User: What is the target, and where does the antibody Fv sit on it? Here are the sequences.

Target: MTAYGLSLAAEDDLRGIWRYTYDTWGAEQADKYFDQIEACCDAVGAGRARYKSFSALPDGVQIHRCERHYIVWLVGERPIIIAILHERMDFVQRLKDRF

Starting design: VH: QVQLVQSGAEVKKPGSSVKVSCKASGGTFYEHVFSWVRQAPGQGLEWMGWIGPMLNKPNYAQKFQGRVIITADESSNTAYMELNSLKSEDTAVYYCAKIAIYDYSSSYGESVRAFDIWGQGTMVTVSS VL: DIVLTQTPLSLPVSLGDQASISCRSSQSLLHSDGNTYLHWYLQKPGQSPKLLIYKVSNRFSGVPDRFSGSGSGTDFTLKISRVEAEDLGVYFCSQVDESRKYTFGAGTKLELK

This is the structural model for those sequences.
């Protein structure tokens, strides 16, 4: 059991990132980027990630910038990552159905 | 419907540089791949390189390696191509184009890798 | 670099003729993923190129069924069953290789006799 959970929606986000990066640049570049995302997820699970809260997000939701994506999670003893969104996405719109 | 609008024509002296812009609208910029292709007067098409904005990492044609810089600015939904050390043989129309990675009309997203949307072109003239 | 050789370079036709344009590659275009990324573009006078056929034989959206593509390996053909005035222009084949780099053929100008 990892130190964090992934919602089904966050798994879909990660799958989309993998497909785009693999198909665009190939396996080497995709592997490097996913190692970085996984390291950020591990840091979230260990409580080591620097985080922010936005006033437009519900209480108990935190975010961390990981390279060109934001990792979004529900706080708790075992954080649940609910989204991995590109830095230019409208977070309020993208997150409204994920709580 | 993605639309690509390029910057206006340029006249340059040999040895200088040019930077052509390509503004994308009607889609999600960071999920596309943008390519640059040039055409000298009366000549064929010549691929220069492409960029995927998600990682901001380009792929260049060997001929242009070291002279071309392709970038993407997500804040303005704009791709750029800069060509340095211009010569008279660089006189051409410069096109940006979007690469269709997949055919999303299929349930599995069949791989495509063709230029499906083209900008209007930017004439760059290099003369003394 | 994969070289694409188009023949003929100029193809004079009368309206209503059949037309056939060849594209031959310096090596097989069959990719390790099983696809053949051989594409055809049409550039009408004064216009940007437009995608016509992708992956050998697939007509792009809005392309009339008088256009057809065929071939495999190194030899590819674009056919126009009945040439119309709007078909005049320069036809380019293109490919993308395993390193995701592109090349184009030199073009075939379809023009009236």
């Amino acid at each position: 059991m990892t130190a964090y959970g992934l919602s089904l929606a966050a798994e879909d986000d990660l799958r989309g990132i993998w497909r785009y990066t693999y198909d665009t640049w190939g396996a080497e570049q995709a592997d490097k980027y996913f190692d970085q995302i996984e390291a950020c997820c591990d840091a979230v699970g260990a409580g080591r990630a620097r985080y922010k809260s936005f006033s437009a997000l519900p209480d108990g939701v935190q975010i961390h910038r990981c390279e060109r994506h934001y990792i979004v999670w529900l706080v708790g003893e075992r954080p649940i990552i609910i989204a991995i969104l590109h830095e230019r996405m409208d977070f309020v719109q993208r997150l409204k159905d994920r709580f | 419907q993605v639309q690509l609008v390029q910057s206006g024509a340029e006249v340059k002296k040999p040895g200088s540089s040019v930077k052509v812009s390509c503004k994308a609208s009607g889609g999600t910029f960071y999920e596309h791949v943008f390519s640059w292709v040039r055409q000298a007067p009366g000549q064929g098409l010549e691929w220069m390189g492409w960029i995927g904005p998600m990682l901001n990492k380009p792929n260049y044609a060997q001929k242009f390696q070291g002279r071309v810089i392709i970038t993407a600015d997500e804040s303005s939904n704009t791709a750029y191509m800069e060509l340095n050390s211009l010569k008279s043989e660089d006189t051409a129309v410069y096109y940006c184009a979007k690469i269709a990675i997949y055919d999303y009309s299929s349930s599995y997203g069949e791989s495509v890798r063709a230029f499906d949307i083209w900008g209007q072109g930017t004439m760059v003239t290099v003369s003394s | 670099d994969i070289v694409l050789t188009q023949t003929p370079l100029s193809l004079p036709v009368s309206l209503g003729d059949q037309a056939s344009i060849s594209c031959r590659s310096s090596q097989s275009l069959l990719h390790s993923d099983g696809n053949t990324y051989l594409h055809w573009y049409l550039q009408k006078p004064g216009q940007s190129p437009k995608l016509l056929i992708y992956k050998v034989s697939n007509r792009f959206s809005g392309v009339p069924d008088r256009f057809s593509g065929s071939g495999s390996g190194t030899d590819f053909t674009l056919k126009i069953s009945r040439v119309e005035a709007e078909d005049l222009g320069v036809y380019f084949c293109s490919q993308v290789d395993e390193s995701r780099k592109y090349t184009f053929g030199a073009g075939t100008k379809l023009e009236l006799k």

Advisor: The target is the bacterial plasmid stabilization protein ParE. The site includes the helical stretch from R19 to W25, nearby Q29 and Y33, and a patch around R68, H69, H86, R88 and M89. Binder residues are marked HC (heavy chain) or LC (light chain), numbered sequentially along each chain; unmarked residues are the target's. Every structure and outcome here is a computational prediction, and none comes from an assay.

User: HC L55, in CDR-H2, rests against T21, W25 and Y33. What does HC L55→V do?

Advisor: It gives a predicted loss, so the starting design remains the baseline. The variant has no reliable pose. Valine is also hydrophobic, but it may be too short to reach those aromatic rings.

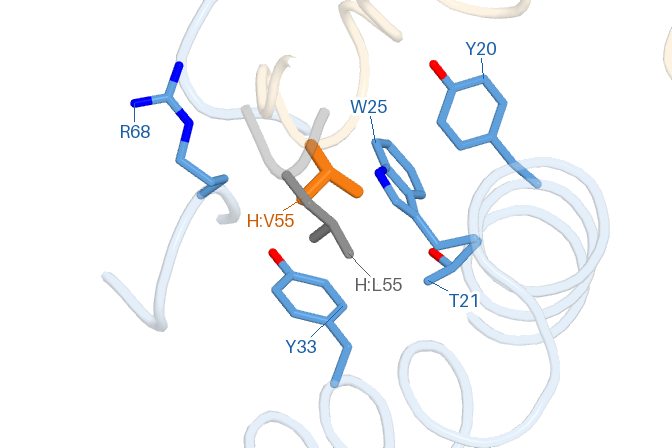
HC L55→V near T21, W25 and Y33, with the old side chain gray, the new one orange and target residues blue. The close-ups each come from a single predicted structure, whose polar contacts are dashed; a bond that most other predictions lack is treated as absent in the text.

User: LC R100, in CDR-L3, hydrogen-bonds to the backbone of Y22, D23 and T24 and lies against W25. What about LC R100→I?

Advisor: This variant is less likely to bind, by the model, and its placement is uncertain. Isoleucine's side chain cannot donate hydrogen bonds, which probably leaves that backbone without a partner.

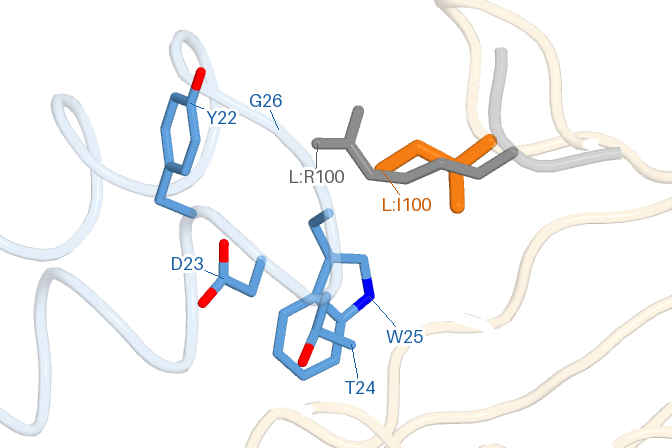
LC R100→I beside Y22, D23, T24 and W25.

User: HC Y30→F removes a hydroxyl from a CDR-H1 ring that contacts H86 and M89. How does it fare?

Advisor: Predicted affinity is about the same, and the baseline stays. Phenylalanine keeps both contacts and adds R88, suggesting that the hydroxyl is dispensable.

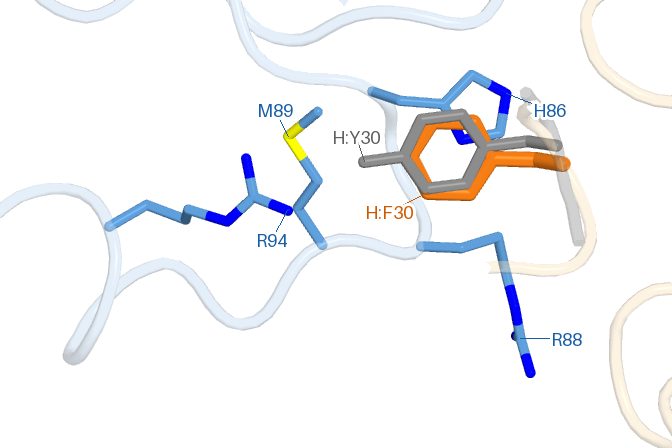
HC Y30→F with H86, R88, M89 and R94.

User: HC Y104, in CDR-H3, has no consistent contact with the target. What happens with HC Y104→K?

Advisor: It brings a predicted gain and becomes the baseline. Lysine makes no lasting contact either, so the contacts do not explain the result.

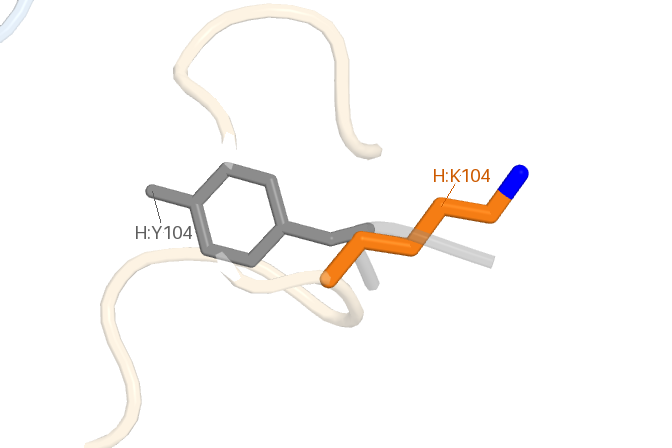
HC Y104→K, with no target residue close enough to draw.

User: HC E31, in CDR-H1, only grazes Y20. And HC E31→S?

Advisor: The variant is level with the baseline by the score and is not kept. Serine forms a backbone hydrogen bond with Y20, but the acidic side chain it replaces apparently matters little.

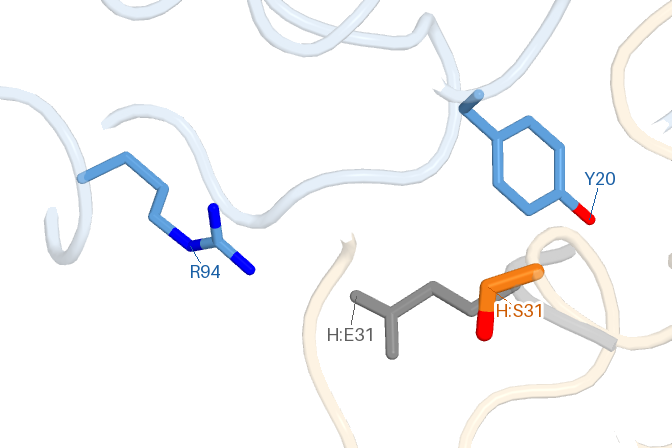
HC E31→S near Y20 and R94.

User: Its neighbor HC H32 also touches Y20 lightly in the baseline. What does HC H32→L give?

Advisor: There is no clear predicted change, so the baseline holds. Leucine brushes Y20 in the same way, while a hydrogen bond between HC Y30 and R94 disappears. Neither that bond nor the histidine ring seems essential.

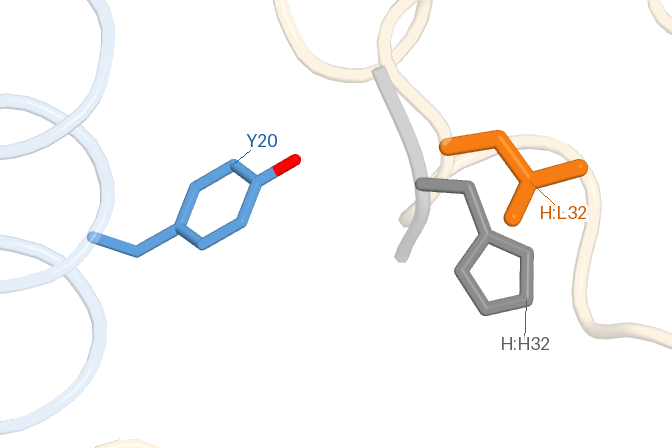
HC H32→L next to Y20.

User: HC G52, in CDR-H2, makes slight contact with W25. How does HC G52→L compare?

Advisor: It is inferior by the score, and no dependable pose emerges. A side chain here may crowd the interface near W25, or the loop may need a backbone shape that glycine adopts most easily.

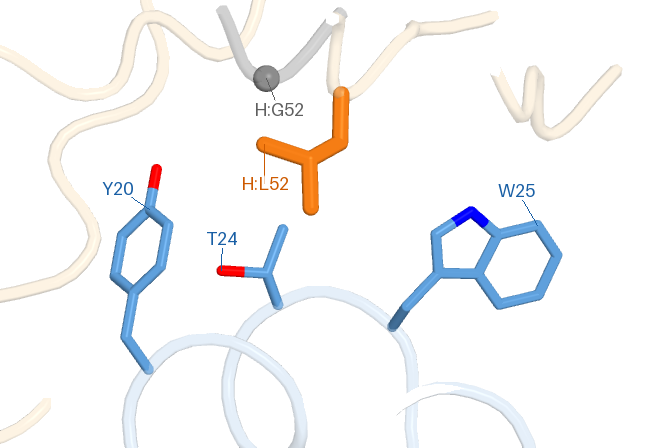
HC G52→L among Y20, T24 and W25.

User: In the baseline, HC L55 sits against T21, W25, Q29 and Y33. What is the effect of HC L55→D?

Advisor: The result is a large predicted loss, with the pose unresolved. Aspartate is short and charged, and burying it beside aromatic rings is probably costly. Together with valine, it suggests that both reach and hydrophobicity count.

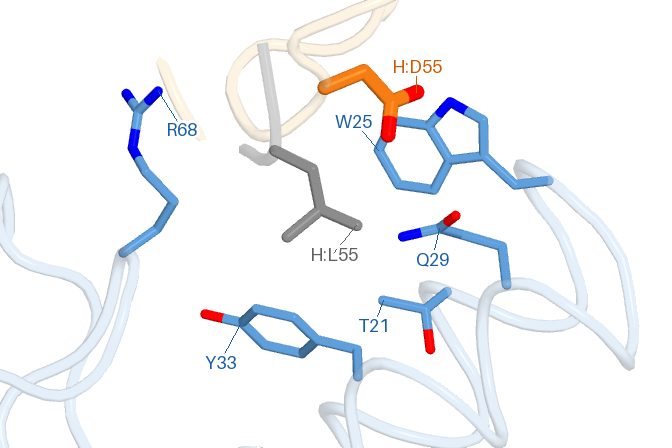
HC L55→D overlaid on the earlier design's pose, near T21, W25, Q29 and Y33.

User: What about HC G52→D, at the glycine that skims W25?

Advisor: By the model, it is far less likely to bind, and it cannot be placed with confidence. Aspartate may disturb the loop as leucine could, while also bringing a charge close to tryptophan.

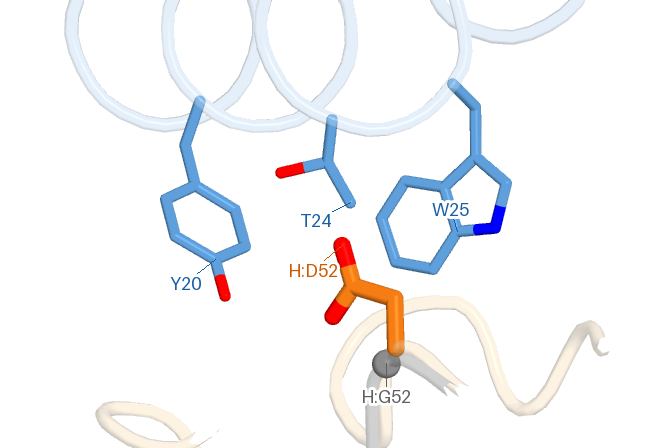
HC G52→D superimposed on the earlier design's pose, with Y20, T24 and W25.

User: LC R100 now bonds to the Y22 backbone and leans on W25. How does LC R100→K do?

Advisor: Predicted affinity is much lower, and there is no trustworthy pose. Lysine keeps the positive charge, so charge alone seems insufficient. Arginine's flat guanidinium group can donate hydrogen bonds in several directions and lie against a ring, which lysine imitates poorly.

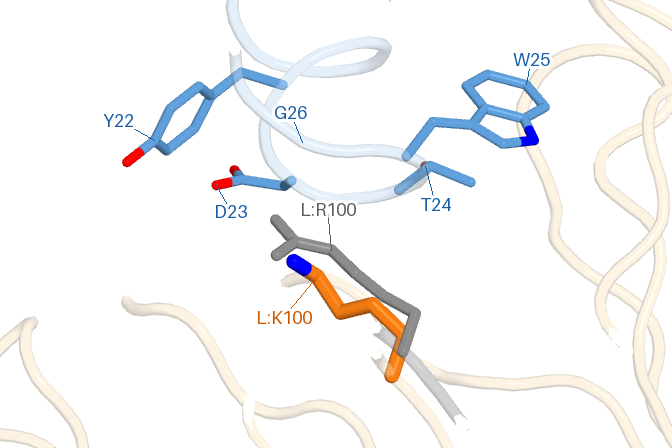
LC R100→K alongside Y22, D23, T24 and W25.

User: HC M54, in CDR-H2, contacts Y20 and H69 and has a backbone hydrogen bond with H86. What comes of HC M54→Y?

Advisor: The variant is far inferior by the score, with no settled pose. Flexible methionine can bend between the target's rings, where a broad, rigid tyrosine may not fit.

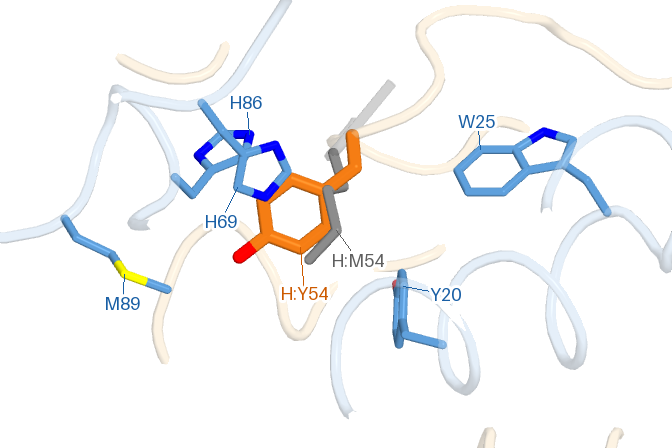
HC M54→Y laid over the earlier design's pose, among Y20, H69, H86 and M89.

User: HC Y108, in CDR-H3, has only a glancing contact with R19. And HC Y108→F?

Advisor: Predicted affinity is essentially unchanged, and the mutation is not carried forward. Phenylalanine touches R19 just as lightly, so the hydroxyl appears to contribute little.

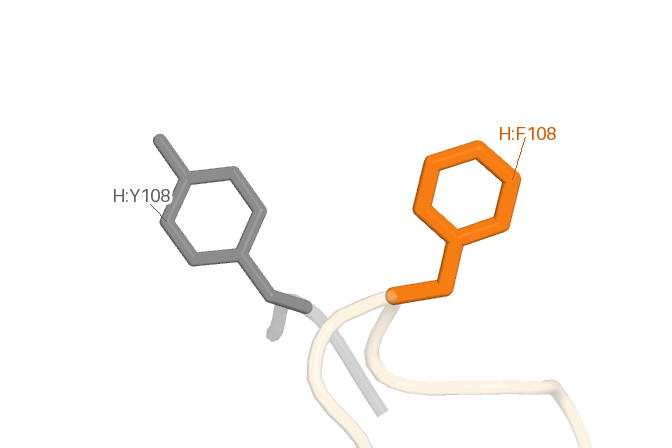
HC Y108→F, with the old binder overlaid on the new pose and no target residue close enough to draw.

User: HC G52→A adds a methyl group where glycine brushes W25. What does the model say?

Advisor: It shows a large predicted loss and no firm pose. Alanine fares worse than the bigger leucine, so bulk alone cannot explain the pattern. A need for glycine's backbone freedom would fit all three losses, though not their order.

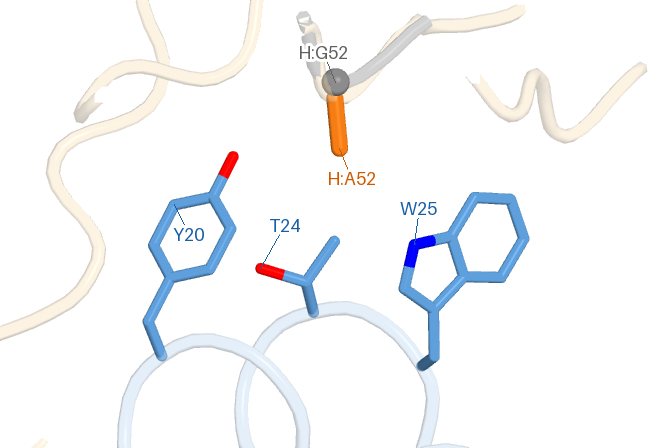
HC G52→A close to Y20, T24 and W25.

User: What if LC R100→Y puts a ring where arginine meets W25 and the Y22 backbone?

Advisor: That variant is inferior by the score, and its position on the target is unclear. Tyrosine offers a flat face and a hydroxyl, but presumably cannot reproduce arginine's hydrogen-bond geometry.

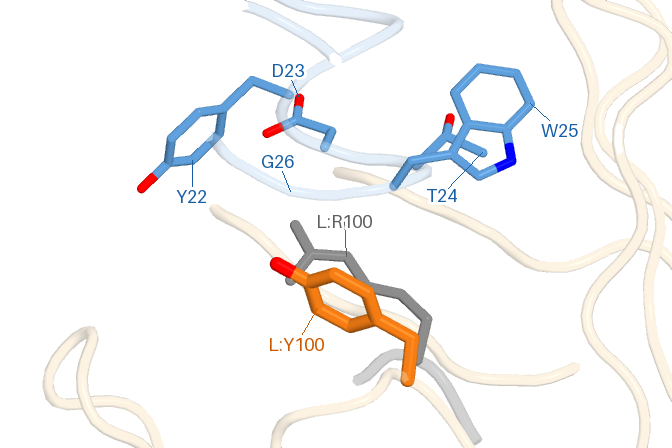
LC R100→Y near Y22, D23, T24 and W25.

User: And LC R100→T, replacing the same contacts with Y22 and W25?

Advisor: It is much less likely to bind, by the model, and yields no convincing pose. Threonine can hydrogen-bond, but is probably too short to reach the backbone or cover the tryptophan.

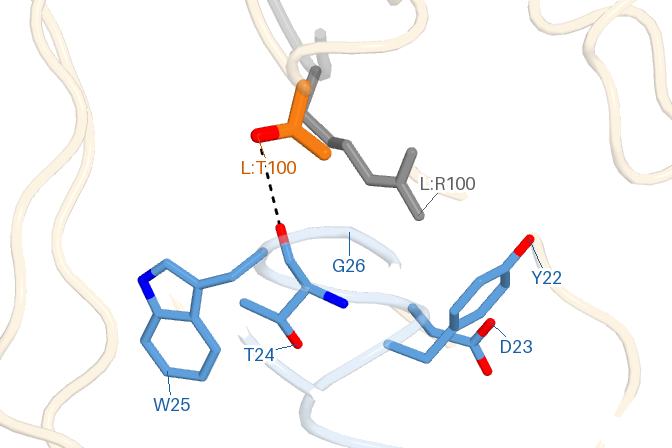
LC R100→T with Y22, D23, T24 and W25.

User: LC H31, in CDR-L1, makes no regular contact with the target. What does LC H31→D do?

Advisor: It produces a large predicted gain and joins HC Y104→K in the baseline. Aspartate itself only grazes Y22, but contacts shift elsewhere. HC L55 trades T21 for R68, HC I101 meets T24, and HC Y102 hydrogen-bonds to the R19 backbone. HC Y30 loses its bond to R94, and HC E74 is no longer close to the like-charged E87. The benefit may come from a better seating of the whole Fv, though the contacts do not show how aspartate causes it.

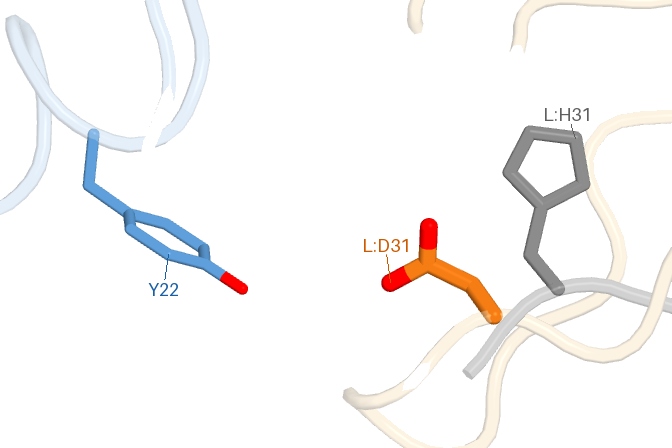
LC H31→D near Y22.

User: In this baseline, LC R100 bonds to the backbone of Y22 and D23 and rests on T24 and W25. How does LC R100→S fare?

Advisor: Predicted affinity is far lower, and the pose is undetermined. Serine is probably too small to make those contacts. Like the other replacements, it lacks arginine's combination of length, a flat tip and several hydrogen-bond donors.

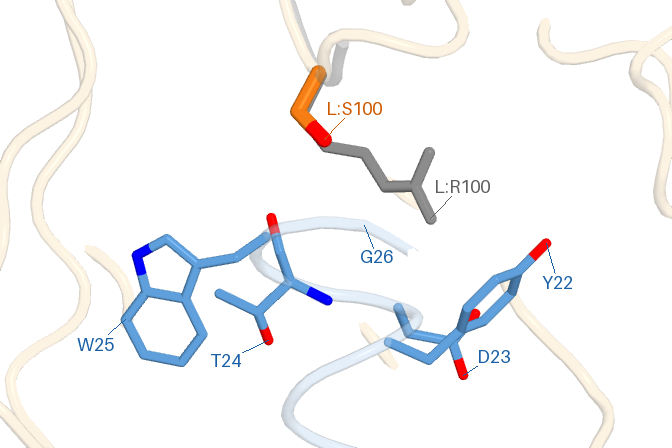
LC R100→S placed on the earlier design's pose, beside Y22, D23, T24 and W25.

User: HC N56, in CDR-H2, lightly touches R68. What about HC N56→D?

Advisor: It is superior by the score and becomes the baseline. Aspartate forms a salt bridge with R68, while HC Y102 stops packing against R19. The likely benefit is an opposite charge for R68 with almost no change in side-chain shape.

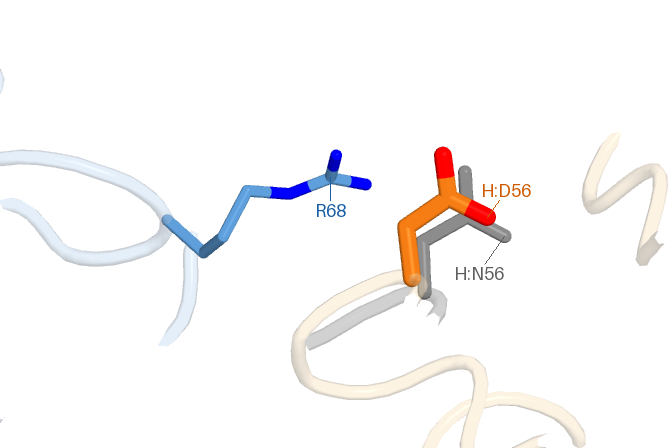
HC N56→D next to R68.

User: Which design is best overall?

Advisor: The one carrying HC Y104→K/HC N56→D/LC H31→D. It shows a large predicted gain over the start, and its modelled interface is confident.

Final design: VH: QVQLVQSGAEVKKPGSSVKVSCKASGGTFYEHVFSWVRQAPGQGLEWMGWIGPMLDKPNYAQKFQGRVIITADESSNTAYMELNSLKSEDTAVYYCAKIAIYDKSSSYGESVRAFDIWGQGTMVTVSS VL: DIVLTQTPLSLPVSLGDQASISCRSSQSLLDSDGNTYLHWYLQKPGQSPKLLIYKVSNRFSGVPDRFSGSGSGTDFTLKISRVEAEDLGVYFCSQVDESRKYTFGAGTKLELK

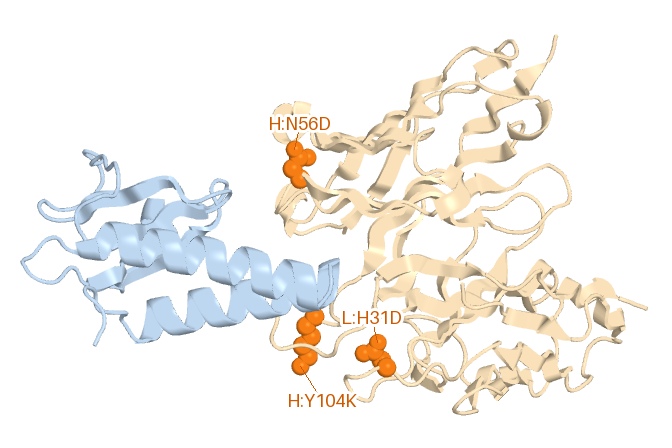
The whole final complex, with the target pale blue, the binder pale orange and the side chains that differ from the start as orange spheres.

User: What does this target want from a binder?

Advisor: The predictions favor a close fit around W25 and the helix leading to it. They favor arginine at LC 100 for the backbone of Y22 and D23, hydrophobic leucine at HC 55 against W25 and Y33, glycine at HC 52, and flexible methionine at HC 54 between Y20 and H86. HC W50, HC K57, HC Y102 and the HC R113 salt bridge with D23 also line the final interface, but their importance is untested.

Around that core, the predictions favor aspartate at HC 56 facing R68, plus aspartate at LC 31 and lysine at HC 104, whose effects seem indirect. HC 30, 31, 32 and 108 tolerate the mutations tried. The changes to avoid, by the model, are a side chain at HC 52, tyrosine at HC 54, a shorter or acidic residue at HC 55, and replacing LC R100, even with lysine.